A phenylalanine sits on a helix of the plasmid stabilization system protein from Agathobacter, with a short strand and another helix nearby. This surface is our target, and the binder is a nanobody. All structures and binding effects here come from prediction, not from laboratory tests.

Target: MKYNVDISPDAKKELNNYISGAMEFGSESVSKILDAFDECICILETTPNAGFDKLKYIPAKYKVIHLWKHYWMIFQIYEDEHCVKIDYVIDDRQNYGRFVH

Starting nanobody: EVQLVESGGGQVETGGSLRLSCQASGSTSSILLMAWFRQRPGKEREFVATIFDDGDLTTYGSSVKGRFTISRDNAKSTVYLQMNSLKPEDTAVYYCYAQVRSRKSWGQGTQVTVSS

Modelled complex:
């Protein structure tokens, strides 16, 4: 049975901002981000426990999955609801520890 | 699965306006975002606009920002592209796109021709 994957309002806003930023480097970057996002959702629906906690300053309750280039998705698994919630989409070049809590 | 049907394409003079529609059917409650892309003659498919399911989060390609407006009617599962101040370089096949949680979907495209 697949996990239900939800994306928080903060994560949507962050993803939208990164789509907007990527257009400065070409329209194909938007397609690549969207394709990568789809691939991440497929993974989170099926094997969310394969997620990684490689990033510094991320609270232990979170898992991370690489999205595209410097962008990562930060998520939690709610096993009793069979749900994965993507809480943030971050750029690993920025001070994301300040707002990931 | 989601199916996408575009409409509203056609021919218009420079400075004119067109409104494209894309109606989604099937498992539409799982749609996260919808978008428009276009393919100009001899060019790669390029991004035009996105809109997330809440309707407030939108992004536009730099060449259309200020002239095009994406909007959606969730009750009809339809996204719109209002195209104003059209230029000959806007001539393209316009494709609707939907990101459903586990799969992406494309429409078959609608031709927009802007004459001098």

Residues are numbered sequentially along each chain, not by an antibody scheme. Each round makes swaps in the binder and compares the result with the reference, the best design so far.

## Round 1

Do L57R and S102H compromise predicted binding relative to the reference?

Result: Yes, severely. In CDR2, R57 lies against target K12, K13 and N16 as the leucine did, but brings a positive charge beside two lysines. In CDR3, H102 turns a glancing contact with target E45 into a hydrogen bond. Charge repulsion may be the problem, though neither swap is tested alone.

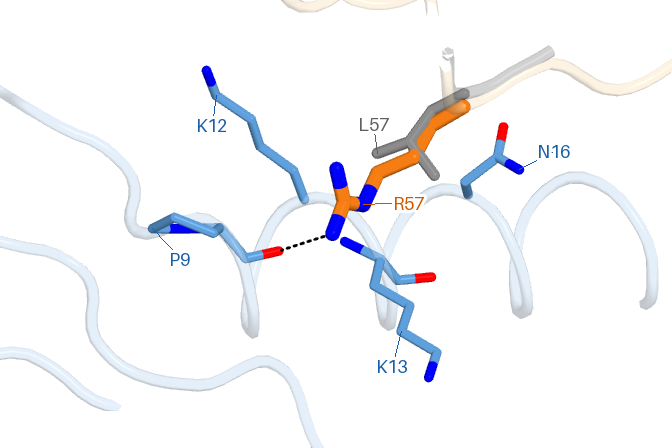
L57R beside target K12, K13 and N16, with the old side chain gray, the new one orange and target residues blue. Dashes in these pictures mark polar contacts in a single prediction; some don't hold up in repeat predictions, and the text doesn't count them.

## Round 2

Do D53E and Y97F reduce the binder's modelled affinity?

Result: Yes, it seems to fall sharply. In the reference, D53 in CDR2 forms a salt bridge with target K12, and Y97 in CDR3 rests on target L34. The swaps only lengthen an acid and remove a hydroxyl, yet the variant cannot be placed reliably, leaving no contacts to explain the loss.

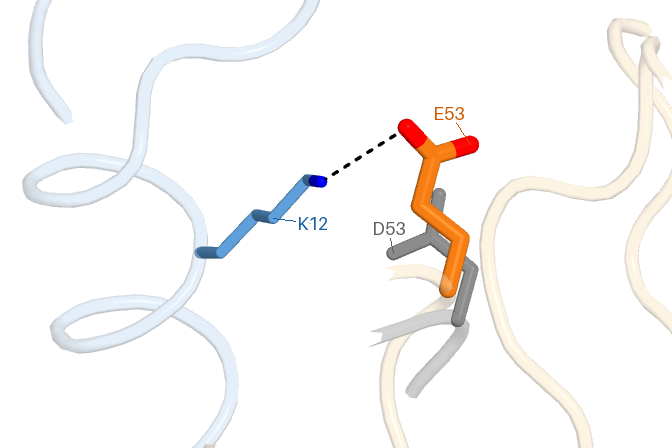
D53E with target K12.

## Round 3

Should we expect the L32S variant to bind worse than the reference?

Result: Yes, it is predicted to bind worse. L32 in CDR1 nestles against target I7, K12 and F37, whereas serine only grazes I7 and F37. A small polar side chain probably leaves this greasy patch poorly covered, and a new salt bridge from binder R101 to target E45 does not compensate.

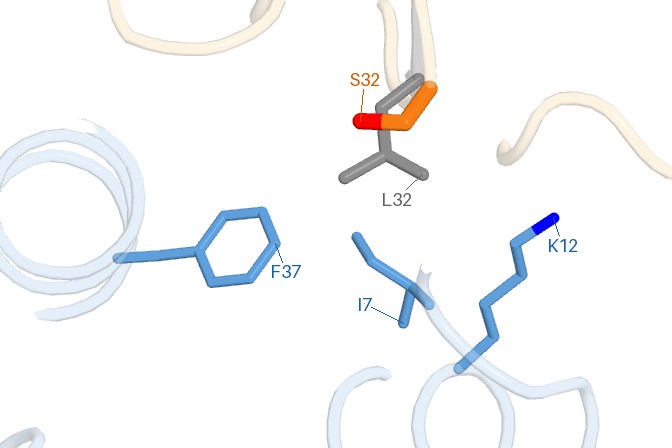
L32S near target I7, K12 and F37.

## Round 4

Are L32I and K104Q positive, negative or null for predicted affinity?

Result: Positive, most likely. I32 gives up target K12 but keeps hydrophobic contact with I7 and F37. In CDR3, Q104 trades lysine's salt bridge with target D35 for a hydrogen bond, and also meets target D38 through packing and a backbone hydrogen bond. Either swap could be responsible, and both enter the reference.

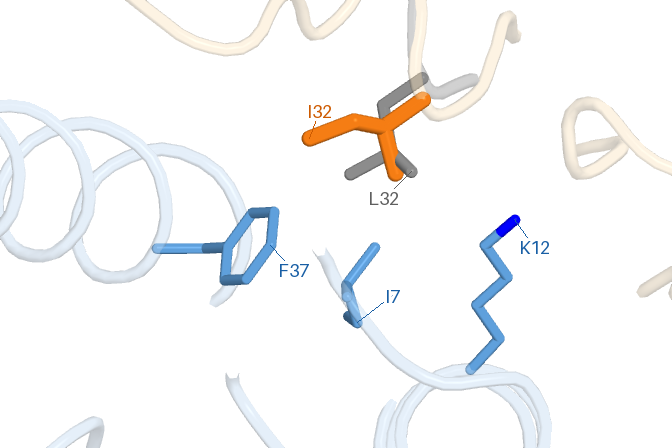
L32I near target I7, K12 and F37.

## Round 5

Does Q99Y weaken or strengthen the binder's computed grip?

Result: It weakens it. Like glutamine, tyrosine at this CDR3 position touches target F37 and D38 and hydrogen-bonds to D38. However, binder I32 loses target F37 and binder Q104 loses D38, suggesting that the bulky ring crowds its neighbors.

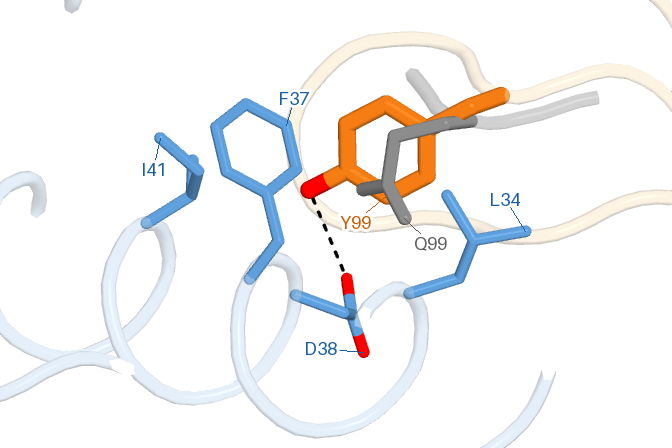
Q99Y among target L34, F37, D38 and I41.

## Round 6

What is the predicted verdict on D53N and L57Q?

Result: Strongly detrimental. Neutral N53 loses the salt bridge to target K12 and finds no lasting partner. Q57 gains a hydrogen bond to target N16 but also lets go of K12. Releasing that lysine from both sides plausibly explains the drop.

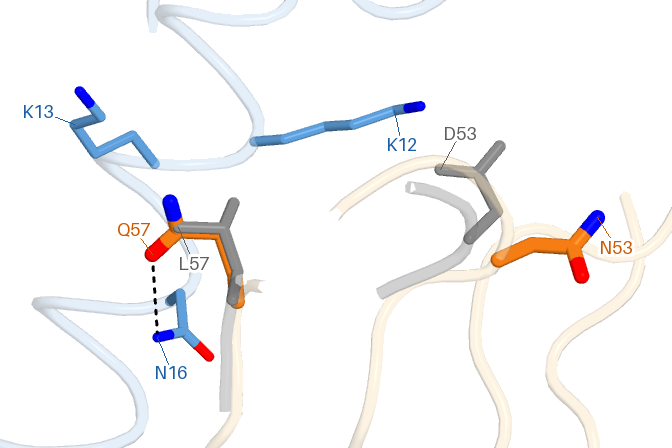
L57Q and D53N beside target K12, K13 and N16.

## Round 7

Do R101Y and R103G compromise binding in the model?

Result: No, they improve it. R101 in CDR3 meets the target's strand through a salt bridge to D6 and a hydrogen bond to the V5 backbone. Tyrosine lies along V5, D6 and I7, hydrogen-bonding to D6 and the I7 backbone. Position 103 only brushes target D38 before and after. The broader strand contact may help, but the swaps share the credit, and both are kept.

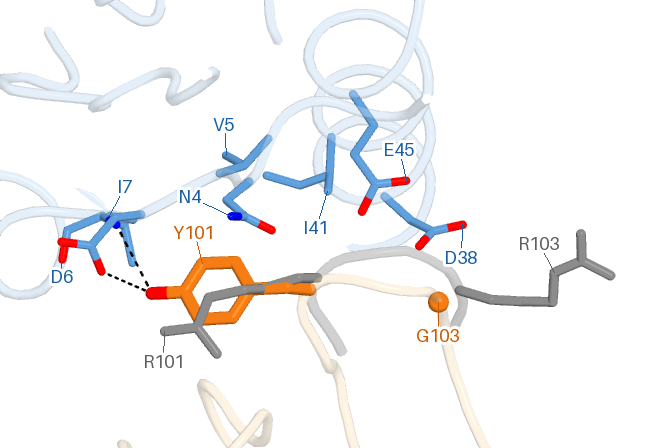
R101Y and R103G near target V5, D6, I7 and D38.

## Round 8

Do Q99L and Y101K reduce predicted affinity?

Result: No, it seems steady. L99 still leans on target F37 and D38, without the hydrogen bond. K101 replaces the ring's packing with a salt bridge to target D6 and a hydrogen bond to the V5 backbone, apparently another workable way to hold the strand. The reference stays.

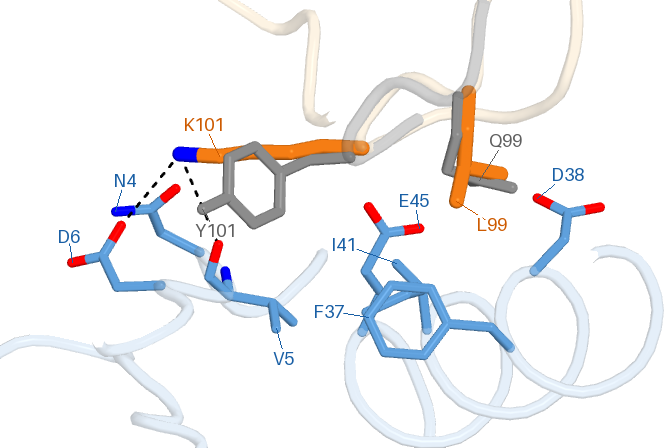
Y101K and Q99L near target V5, D6, F37 and D38.

## Round 9

Should Q99L alone be expected to bind worse than the reference?

Result: No, about the same. Leucine keeps contact with target F37 and D38, so the missing hydrogen bond to D38 appears dispensable. Binder I32 loses target F37 here too, so that loss alone is unlikely to explain Round 5. Q99 is retained.

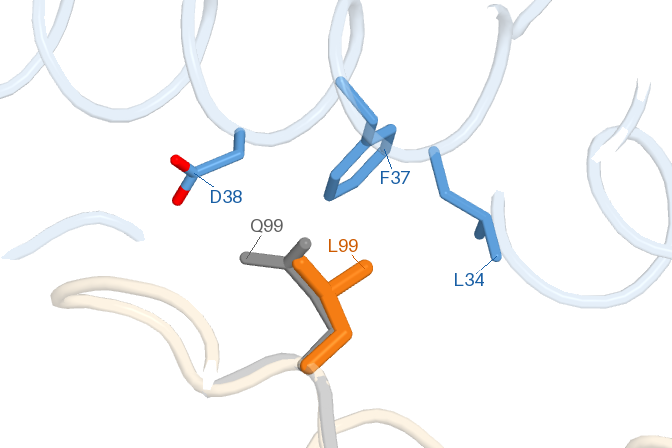
Q99L beside target L34, F37 and D38.

## Round 10

How do I32V and L57V rate for modelled affinity?

Result: Very negative, most likely. V32 loses target I7 and hardly reaches F37, while V57 keeps target N16 but loses K12 and K13. Both positions remain hydrophobic, which suggests that reach matters at one or both.

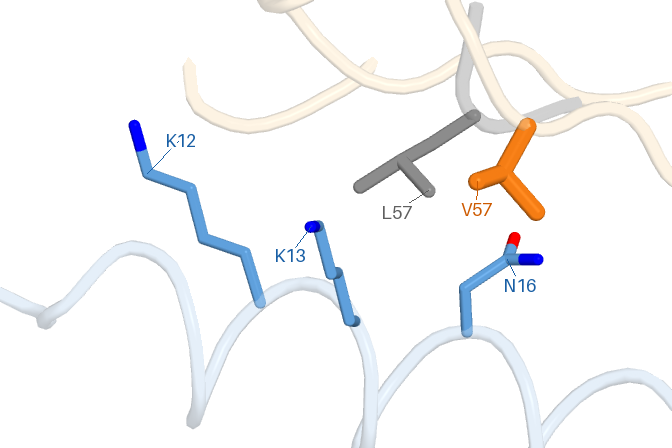
L57V near target K12, K13 and N16.

## Round 11

Does V100G loosen or tighten the predicted grip?

Result: It tightens it. V100 in CDR3 has no consistent target contact, and glycine only skims target D38 and I41. Farther away, the backbone of binder T58 gains a hydrogen bond to target N16. Local contacts explain little, though glycine may let the loop settle more comfortably. G100 joins the reference.

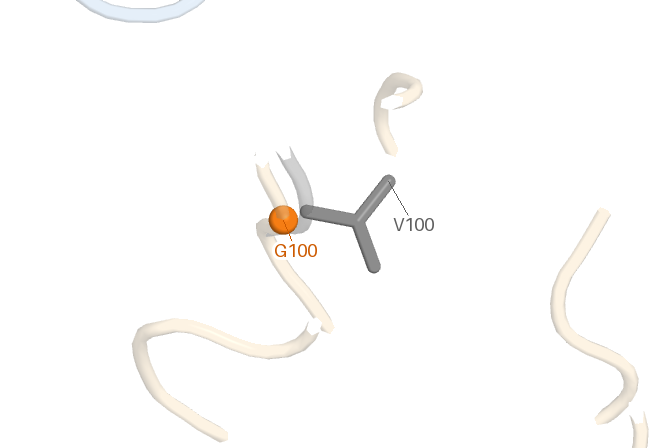
V100G, with no target residue close enough to draw.

## Round 12

What verdict does the model give on F52L and T59Y?

Result: Highly detrimental. In the reference's CDR2, F52 spreads across target K12, L15, N16 and I19, while T59 hydrogen-bonds to N16 and touches S20. The variant has no trustworthy predicted position. Losing the ring at 52 or adding bulk at 59 could spoil the fit against this helix.

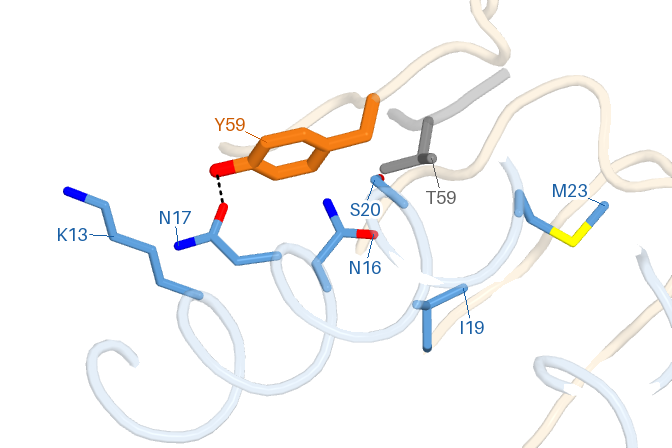
T59Y near target N16, I19, S20 and M23.

## Round 13

Do L57T and Y101F compromise computed binding?

Result: Yes, they do. The shorter T57 retains target N16 but loses K12 and K13. F101 still covers the strand and adds target I41, but without a hydroxyl it loses the hydrogen bonds to D6 and the I7 backbone. Binder I32 also slips off target I7. Either swap could account for the decline.

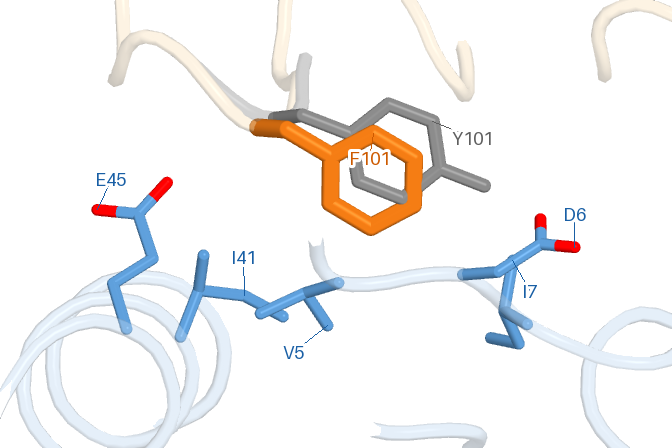
Y101F beside target V5, D6, I7 and I41.

## Round 14

Do F52Y and Y101K lower predicted affinity?

Result: Yes, it seems to decrease. Y52 gains a hydrogen bond to the backbone of target N16 but loses the hydrophobic L15 and I19. K101 keeps only a salt bridge to target D6. Lysine was tolerated in Round 8, so suspicion leans toward the added hydroxyl at 52, although the reference has since changed.

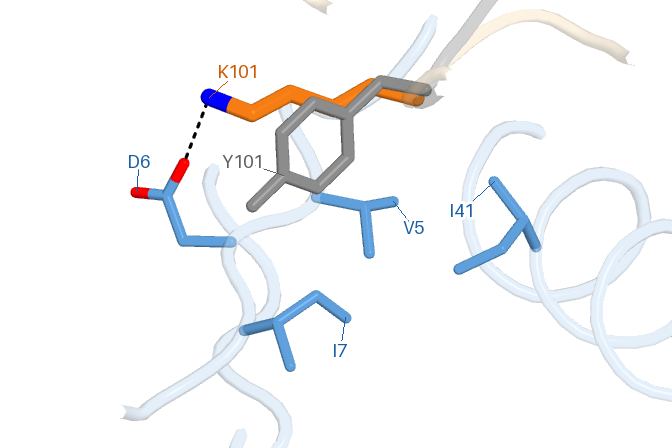
Y101K near target V5, D6 and I7.

## Round 15

Is the T59S variant predicted to bind worse than the reference?

Result: No, about the same. Serine keeps the hydrogen bond to target N16 and adds others to its backbone and to S20, while binder F47 loses its backbone bond to target S27. Either small hydroxyl-bearing residue seems to serve, and T59 stays.

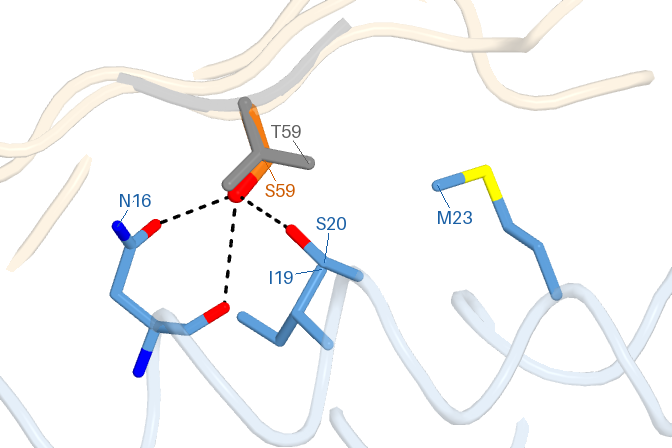
T59S beside target N16, I19 and S20.

## Round 16

Are I32E and G100I positive, negative or null for expected affinity?

Result: Strongly negative, most likely. E32 puts a charge against hydrophobic target I7 and loses F37. I100 makes no stable target contact, and neighboring Y101 loses target V5 and D6. Both a mismatched charge and a disturbed loop are plausible causes.

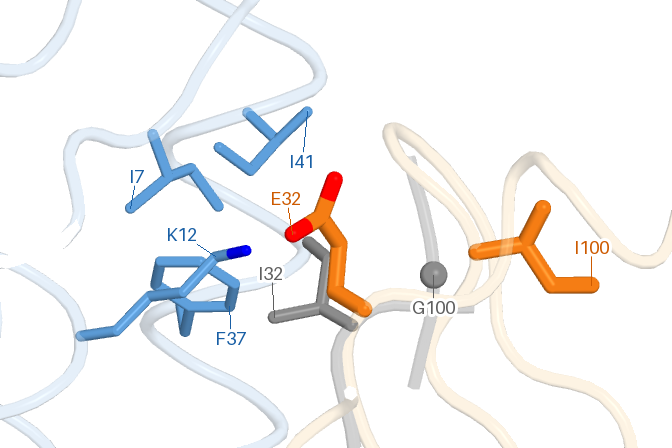
I32E and G100I near target I7, K12, F37 and I41.

## Round 17

Do Q99W and Q104W weaken or strengthen the modelled grip?

Result: They weaken it greatly. W99 preserves glutamine's contacts with target F37 and D38, but W104 loses the hydrogen bond to target D35 and scarcely meets D38. Binder I32 loses target F37, and binder Y101 its hydrogen bond to target D6. The large rings may simply not fit.

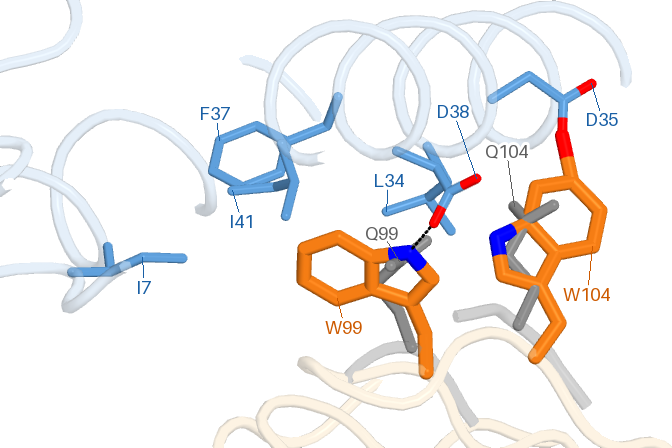
Q99W and Q104W near target L34, D35, F37 and D38.

## Round 18

What is the computed verdict on Y101D?

Result: Detrimental. Aspartate loses all of tyrosine's packing and hydrogen bonds along target V5, D6 and I7, and sits near the like-charged target E45. It is probably both too short and wrongly charged for this acidic area.

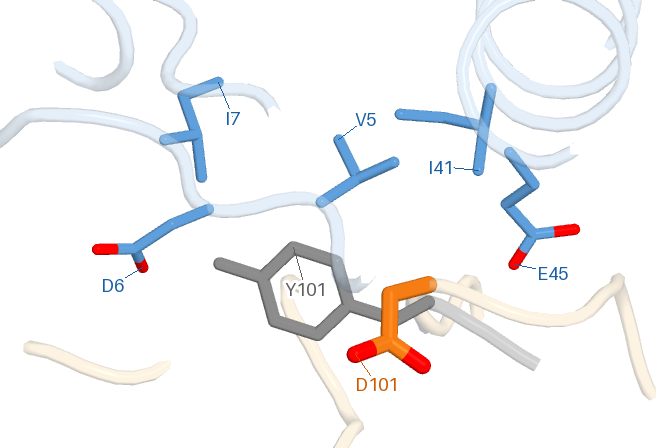
Y101D near target V5, D6, I7 and E45.

## What the target wants

The best design comes from Round 11. It carries L32I, V100G, R101Y, R103G and K104Q, and is predicted to bind far better than the start, with a confidently modelled interface.

Final nanobody: EVQLVESGGGQVETGGSLRLSCQASGSTSSIILMAWFRQRPGKEREFVATIFDDGDLTTYGSSVKGRFTISRDNAKSTVYLQMNSLKPEDTAVYYCYAQGYSGQSWGQGTQVTVSS

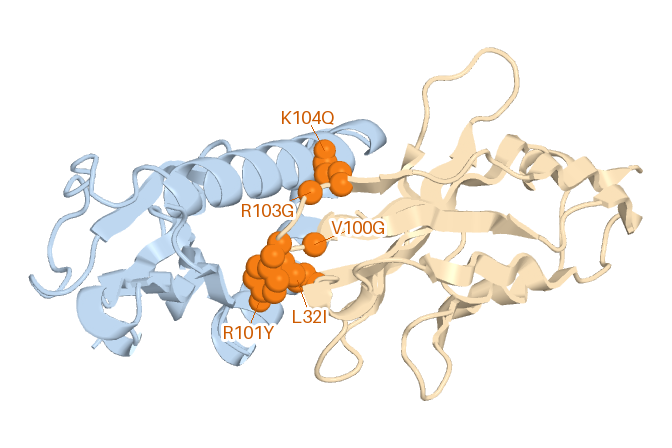
The final complex, with the target pale blue, the binder pale orange and side chains that differ from the start as orange spheres.

Along the target helix from K12 to S20, the predictions favor the original CDR2: phenylalanine at 52 to cover L15 and I19, aspartate at 53 to pair with K12, leucine at 57 to reach both lysines, and threonine or serine at 59 to bond with N16. Most of this evidence comes from paired swaps. Binder F47 on target M23 and V30, and binder Y97 on target L34, extend the interface, though neither is tested alone.

Over target I7 and F37, the predictions favor isoleucine or leucine at binder position 32. In CDR3 they favor medium-sized glutamine or leucine at 99, glycine at 100, and tyrosine at 101 against the strand, where lysine can be tolerated. Glycine at 103 and glutamine at 104, facing target D35 and D38, each belong to a favorable pair.

The predictions argue against small or charged side chains at 32, large rings at 99 and 104, an acid at 101, and changes that release target K12 from CDR2 or place a positive charge beside it.